# Mutating a minibinder against TusA

The target is the sulfurtransferase TusA from Gammaproteobacteria.

Target sequence: MPDRILDASGLHCPMPLLKTKLELNGMSPGQELEVIATDAGSARDIPAFLKLSSHELMSSSEADGCYHFVIRCGQR

Starting binder: DEEEEETEAVRLIERILERLERRAPDNPDARRILAEVRKALSRLKRARARRRRRAASRETSRSPRRVLEIIDKLIDVVELIERDQRQ

Here is the predicted structure of the unmutated complex.
Amino acid sequence: MPDRILDASGLHCPMPLLKTKLELNGMSPGQELEVIATDAGSARDIPAFLKLSSHELMSSSEADGCYHFVIRCGQR
Amino acid sequence: DEEEEETEAVRLIERILERLERRAPDNPDARRILAEVRKALSRLKRARARRRRRAASRETSRSPRRVLEIIDKLIDVVELIERDQRQ
Repeated sequence: MPDRILDASGLHCPMPLLKTKLELNGMSPGQELEVIATDAGSARDIPAFLKLSSHELMSSSEADGCYHFVIRCGQR
Repeated sequence: DEEEEETEAVRLIERILERLERRAPDNPDARRILAEVRKALSRLKRARARRRRRAASRETSRSPRRVLEIIDKLIDVVELIERDQRQ
């Protein structure tokens, strides 16, 4: 079970990404955030952002235009 | 593949900025932050161009940190916009 769930379904770029970072900014290292998105551009942008950060992508999946990410919060 | 990641980071910022600029917020703090971000993006692009001439390395950790700081400023804009929309 993740520590937080961000339901960003129906939101378009750049909102899923920005809300993901906002949630992570309020989390402690080691906590997990699940993000749900339906925007294909956001499905590309979230992993790209994570590569620049200390946060870790734990899992990524897609079914029927619904994208799920599990992210472990890292150091700032 | 650091150059490719930096290119993606610049494109990511640019997409976010363009979307938020089109919203034309009435909040003067939001407008000021967007202008600051546009200038910072221009500086990133110029710094990247300079590095291509030098062998160099070694801006990786600094470039990602600056990108993340810029994204945090864009989050501030979203929070201001969403606050102003609240009735």

All structures and binding outcomes here are computed predictions, and none comes from an experiment.

## Asp72Glu and Glu82Thr

In the binder's third helix, Asp72 forms a salt bridge with target Lys21 and a hydrogen bond to Asn25, while Glu82 pairs with target Lys19. What these mutations do, basically, is cut predicted binding sharply. The mutant has no reliable placement on the target. Threonine cannot keep the Lys19 salt bridge, but either mutation could be responsible. The starting binder remains the working design.

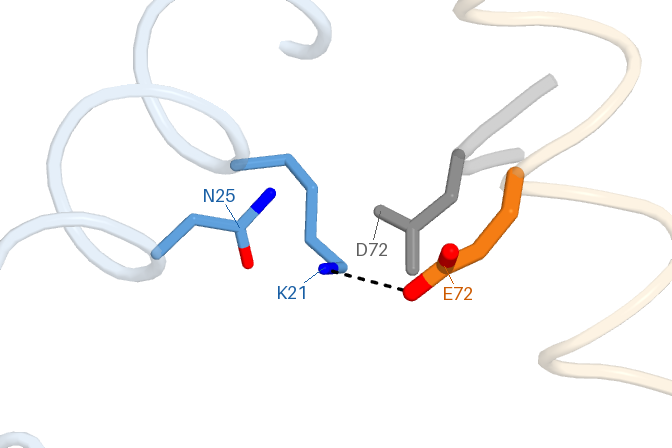
Asp72Glu beside target Lys21 and Asn25, with the old side chain gray, the new one orange and target residues blue. The close-ups each come from a single predicted structure, whose polar contacts are dashed; a bond that most other predictions lack is treated as absent in the text.

## Asp72Glu

Here only Asp72, the partner of target Lys21 and Asn25, changes. When it comes to Asp72Glu alone, predicted binding gets worse. Glutamate keeps both interactions and binder Val78 gains target Leu18, but binder Ile71 loses Lys21. The extra methylene may shift how the helix sits. Asp72 stays.

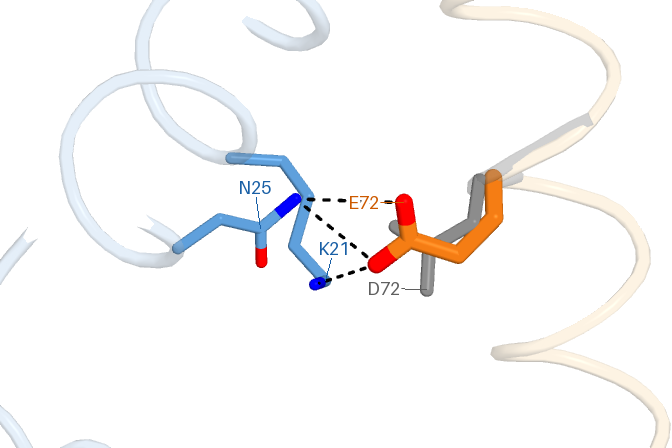
Asp72Glu with target Lys21 and Asn25.

## Leu12Met

Leu12, in the binder's first helix, rests against target Leu17, Asp45 and Phe49. Think of Leu12Met as an upgrade to predicted binding. Methionine keeps Leu17 and Asp45 but leaves Phe49, while binder Leu74 and Val78 both reach target Leu18. A flexible, unbranched side chain may let the third helix settle more snugly. Met12 enters the working design.

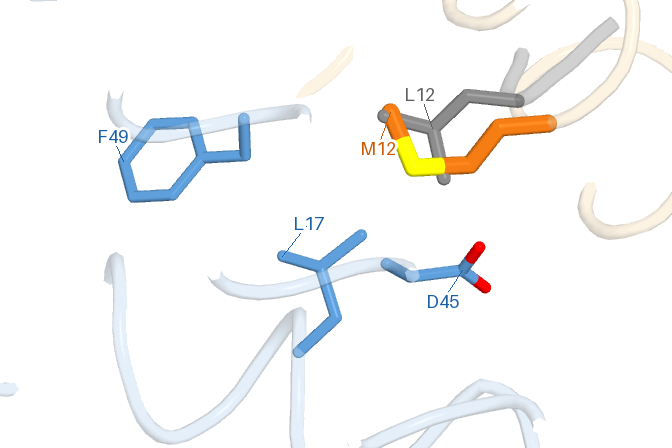
Leu12Met with target Leu17, Asp45 and Phe49.

## Ile16Phe

In the working design, first-helix Ile16 touches only target Pro14. Taken on its own, Ile16Phe appears to favor binding in the model. The ring spans target Cys13, Pro14, Leu17, Leu18 and Asp45, and binder Leu20 now meets Pro14, though Val78 loses Leu18. Phenylalanine probably fills a largely nonpolar space that isoleucine left open. It is carried forward.

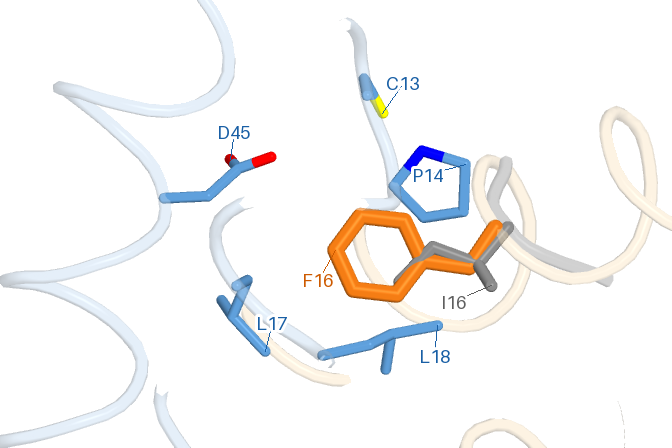
Ile16Phe with target Cys13, Pro14, Leu17, Leu18 and Asp45.

## Phe16Arg

Binder Phe16 covers that patch of target Cys13, Pro14, Leu17, Leu18 and Asp45. With Phe16Arg, binding drops steeply, per the model. No dependable complex emerges. Even with Asp45 nearby, burying a charge among nonpolar side chains is likely costly. Phe16 stays.

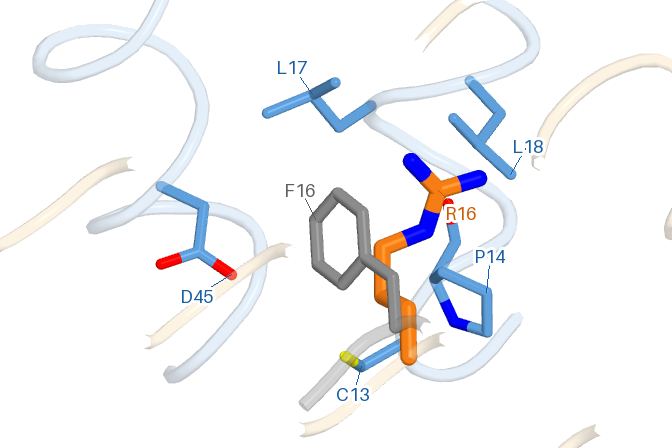
Phe16Arg laid onto the earlier design's pose, with target Cys13, Pro14, Leu17, Leu18 and Asp45.

## Glu5Asp and Ile71Leu

Glu5, early in the binder's first helix, lies against target Lys51, and third-helix Ile71 against target Lys21. What this pair does is boost predicted binding. Asp5 only grazes Lys51 and Leu52, and binder Ala9 loses Leu52, but Leu71 meets target Leu17, Leu18, Lys21 and Phe49. That broader hydrophobic contact is a plausible cause, although neither mutation is isolated. Both join the working design.

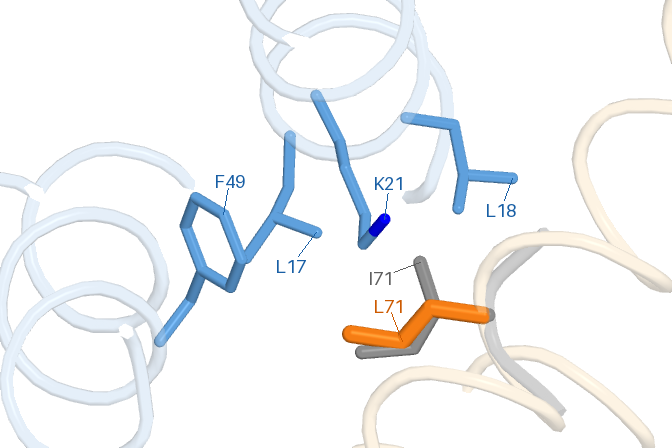
Ile71Leu with target Leu17, Leu18, Lys21 and Phe49.

## Leu74Met

Leu74, in the binder's third helix, leans on target Leu18. Now, when it comes to Leu74Met, predicted binding stays about where it was. Methionine keeps the contact, presumably because it is similarly sized and nonpolar. The working design retains leucine.

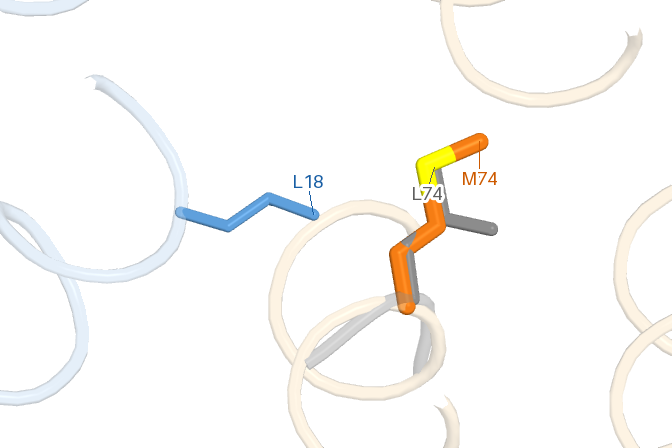
Leu74Met with target Leu18.

## Arg23Met

Arg23, in the binder's first helix, just brushes target Met15. Think of Arg23Met as neutral for predicted binding. Methionine finds no lasting partner, suggesting that this position is peripheral. The mutation is not kept.

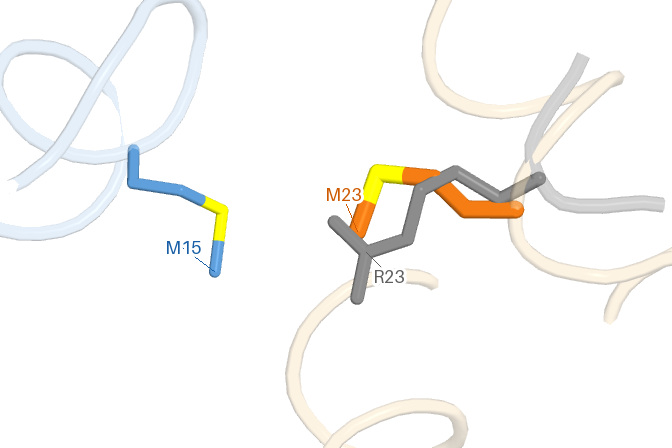
Arg23Met with target Met15.

## Met12Pro and Asp72Glu

Binder Met12 now rests on target Asp45, and Asp72 holds target Lys21 and Asn25. Taken together, these mutations appear to strongly disfavor binding in the model. The mutant's position on the target becomes uncertain. Proline lacks the backbone hydrogen that a helix needs and may distort the first helix, while Glu72 has already fared poorly alone. Neither is kept.

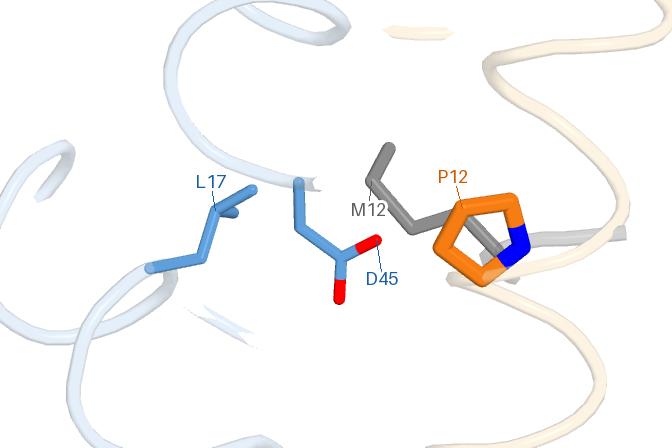
Met12Pro laid onto the earlier design's pose, with target Leu17 and Asp45.

## Glu69Asp

Glu69, in the binder's third helix, has no persistent target contact. With Glu69Asp, binding holds steady, per the model. Aspartate also stays clear of the target, though binder Ala9 regains target Leu52. Shortening an acid outside the interface probably matters little. Glu69 stays.

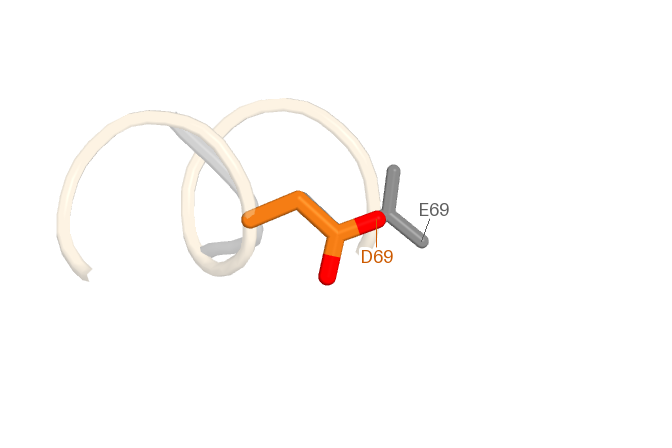
Glu69Asp, with no target residue close enough to draw.

## Phe16Leu and Leu68Lys

Binder Phe16 fills the patch around target Pro14, and third-helix Leu68 touches target Lys21, Phe49 and Ser53. What these mutations do is reduce predicted binding. Leu16 keeps only Pro14 and Leu17, Lys68 keeps only Lys21, and binder Leu71 loses Leu17. A new salt bridge from binder Glu8 to target Lys51 does not compensate, nor do contacts from Ala9 to target Leu52 and Met12 to target Phe49. Losing the ring, placing a positive charge beside Lys21, or both may be the cause. The working design is unchanged.

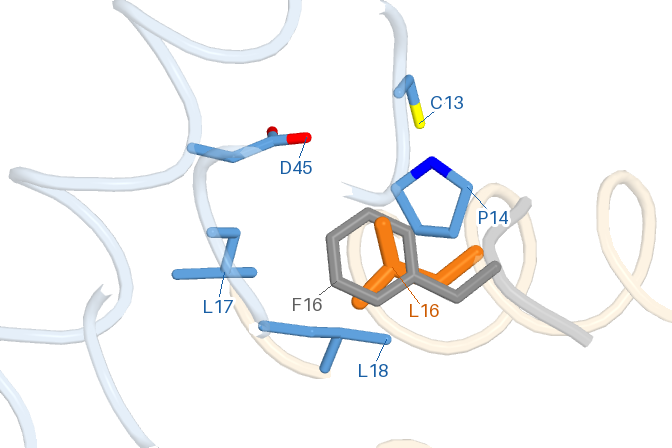
Phe16Leu with target Cys13, Pro14, Leu17, Leu18 and Asp45.

## Leu74Thr

Binder Leu74 contacts target Leu18. When it comes to Leu74Thr, predicted binding gets much worse. Threonine still touches Leu18, so the contacts alone do not explain the drop. Unlike leucine and methionine, it is small, polar and branched at the beta carbon, which may weaken both packing and the helix. Leu74 stays.

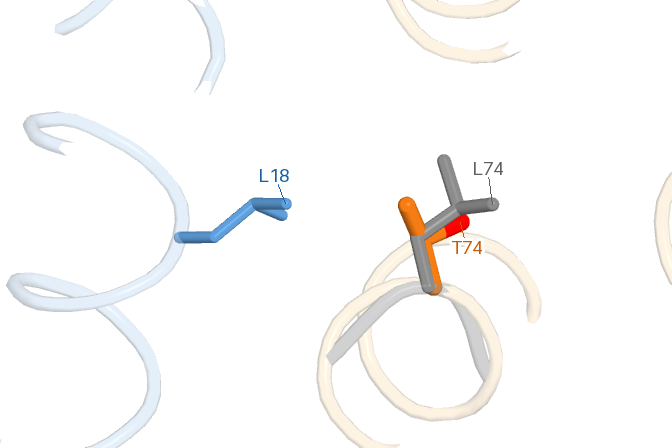
Leu74Thr with target Leu18.

## Leu68Asp

Binder Leu68 sits against target Lys21, Phe49 and Ser53. Think of Leu68Asp as roughly neutral for predicted binding. Aspartate gives up that packing but forms a salt bridge with Lys21, and the two effects may cancel. The working design keeps leucine.

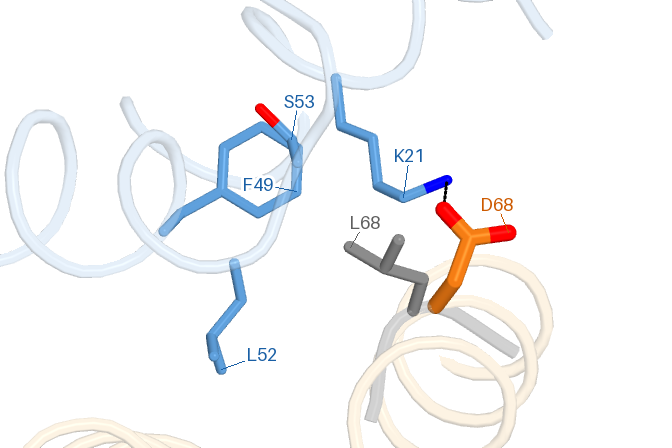
Leu68Asp with target Lys21, Phe49, Leu52 and Ser53.

## Arg66Glu

Arg66, in the binder's third helix, has no regular partner on the target. Taken on its own, Arg66Glu appears binding-neutral in the model. Glutamate makes no steady contact either, which likely explains why reversing the charge is tolerated. It is not carried forward.

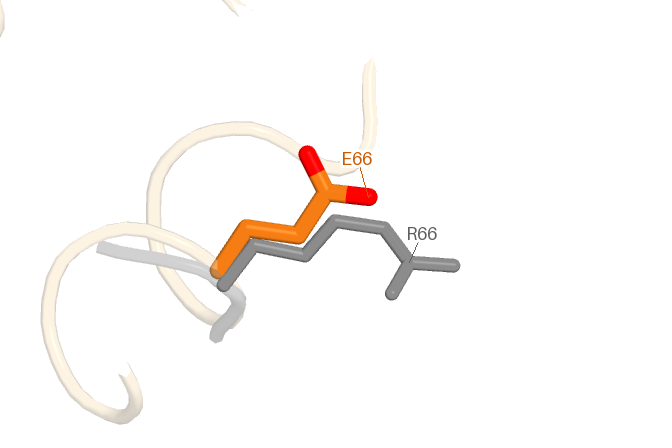
Arg66Glu, with no target residue near enough to show.

## Phe16Leu and Asp72Glu

Binder Phe16 spans target Cys13, Pro14, Leu17, Leu18 and Asp45, while Asp72 engages target Lys21 and Asn25. With both mutations, binding drops, per the model. Leu16 again reaches only Pro14 and Leu17. Glu72 preserves the polar interactions and lies against Lys21, but binder Leu68 loses Lys21 and Leu71 loses target Leu17. Thinner packing may contribute, but Asp72Glu is unfavorable alone, so the share of Leu16 is unclear. Both are discarded.

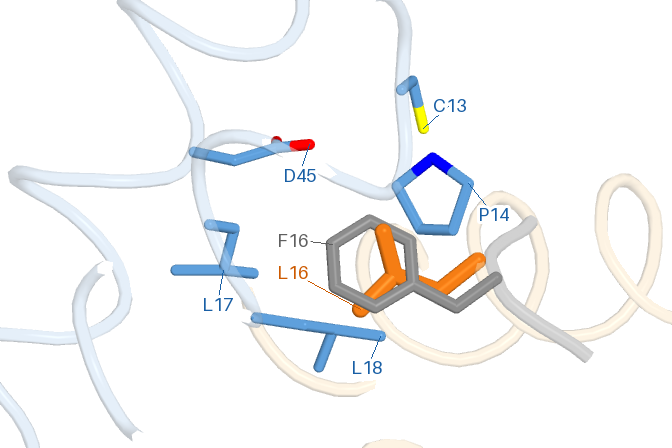
Phe16Leu, from the mutant also carrying Asp72Glu, with target Cys13, Pro14, Leu17, Leu18 and Asp45.

## Leu74Ile

Binder Leu74 has target Leu18 as its partner. What Leu74Ile does is lower predicted binding. Isoleucine keeps Leu18 and binder Ala9 gains target Leu52, but binder Leu20 loses target Pro14 and Leu71 loses target Phe49. Isoleucine shares threonine's beta branch, which leucine and methionine lack, so shape seems to matter here, with threonine's size or polarity perhaps adding to the cost. Leu74 stays.

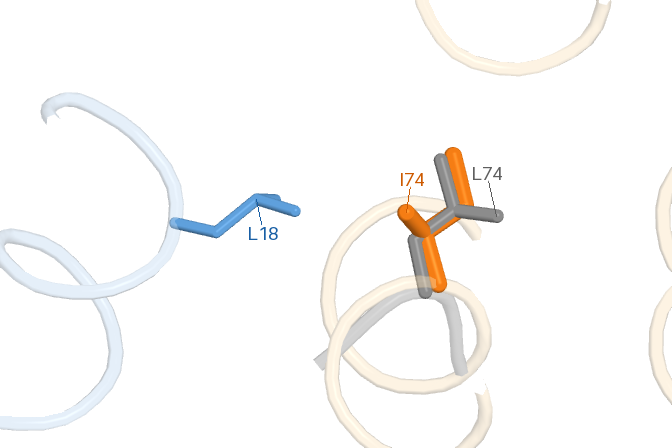
Leu74Ile with target Leu18.

## Arg19Leu

Arg19, in the binder's first helix, lies along target Cys13 and Pro14. When it comes to Arg19Leu, predicted binding hardly moves. Leucine keeps both contacts, and binder Ala9 picks up target Leu52. Arginine probably contributes through its hydrocarbon stem more than its charge. The working design is unchanged.

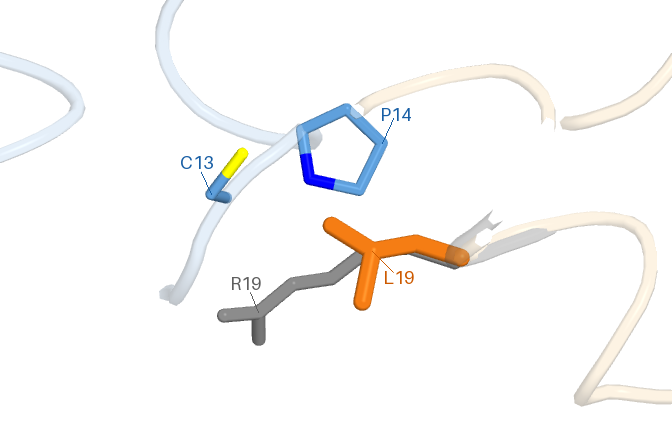
Arg19Leu with target Cys13 and Pro14.

## Phe16His and Val78Ala

Binder Phe16 occupies the patch that includes target Leu17 and Leu18, and third-helix Val78 touches target Met15. Think of this pair as a downgrade to predicted binding. His16 keeps Cys13, Pro14, Leu17 and Asp45, adding a hydrogen bond to Asp45, but loses Leu18. Ala78 still meets Met15. Elsewhere, binder Glu82 gains Met15 and Ala9 gains target Leu52, while Leu71 loses Leu17. Both mutations remove nonpolar bulk, so either may be responsible. Neither is kept.

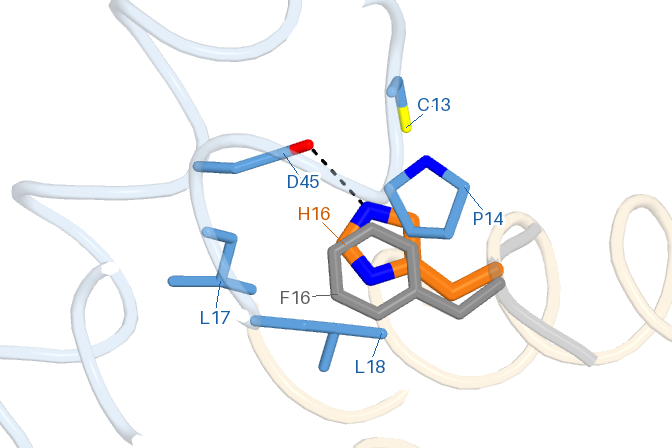
Phe16His with target Cys13, Pro14, Leu17, Leu18 and Asp45.

## What TusA wants from a binder

The best design overall carries Glu5Asp, Leu12Met, Ile16Phe and Ile71Leu. Its interface is modelled with confidence, and its predicted binding is far better than the starting binder's.

Final binder: DEEEDETEAVRMIERFLERLERRAPDNPDARRILAEVRKALSRLKRARARRRRRAASRETSRSPRRVLEILDKLIDVVELIERDQRQ

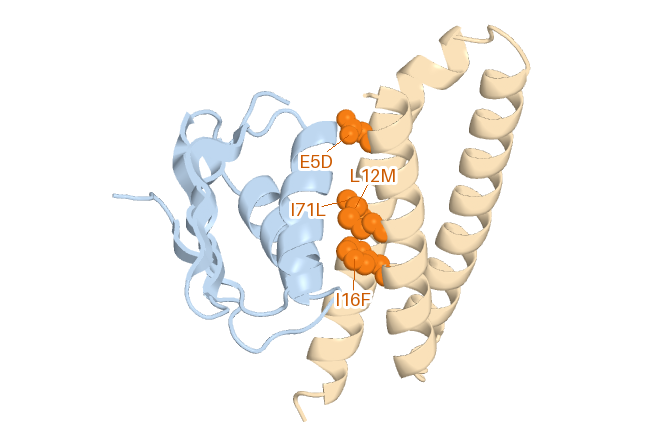
The final complex, with the target pale blue, the binder pale orange and side chains that differ from the start as orange spheres.

The predictions favor two binder helices covering the hydrophobic surface around target Pro14, Leu17, Leu18 and Phe49. The first helix does best with flexible methionine at 12 and a large nonpolar ring at 16. The third supplies Leu71, favored alongside Asp5, and leucine or methionine at 74. Binder Ile75 and Val78 extend this nonpolar face toward target Leu22 and Met15.

Salt bridges complete the interface, joining binder Arg15 to target Asp45, Asp72 to Lys21 and Glu82 to Lys19. The short acid is preferred at 72, while the bridges at 15 and 82 are not tested alone. Binder position 68 accepts leucine or aspartate, 19 accepts arginine or leucine, and 23, 66 and 69 tolerate the changes tried.

The predictions argue against arginine at binder position 16, glutamate at 72 and beta-branched residues at 74. Proline at 12, leucine or histidine at 16, lysine at 68, alanine at 78 and threonine at 82 also deserve caution, though each appears only within an unfavorable pair.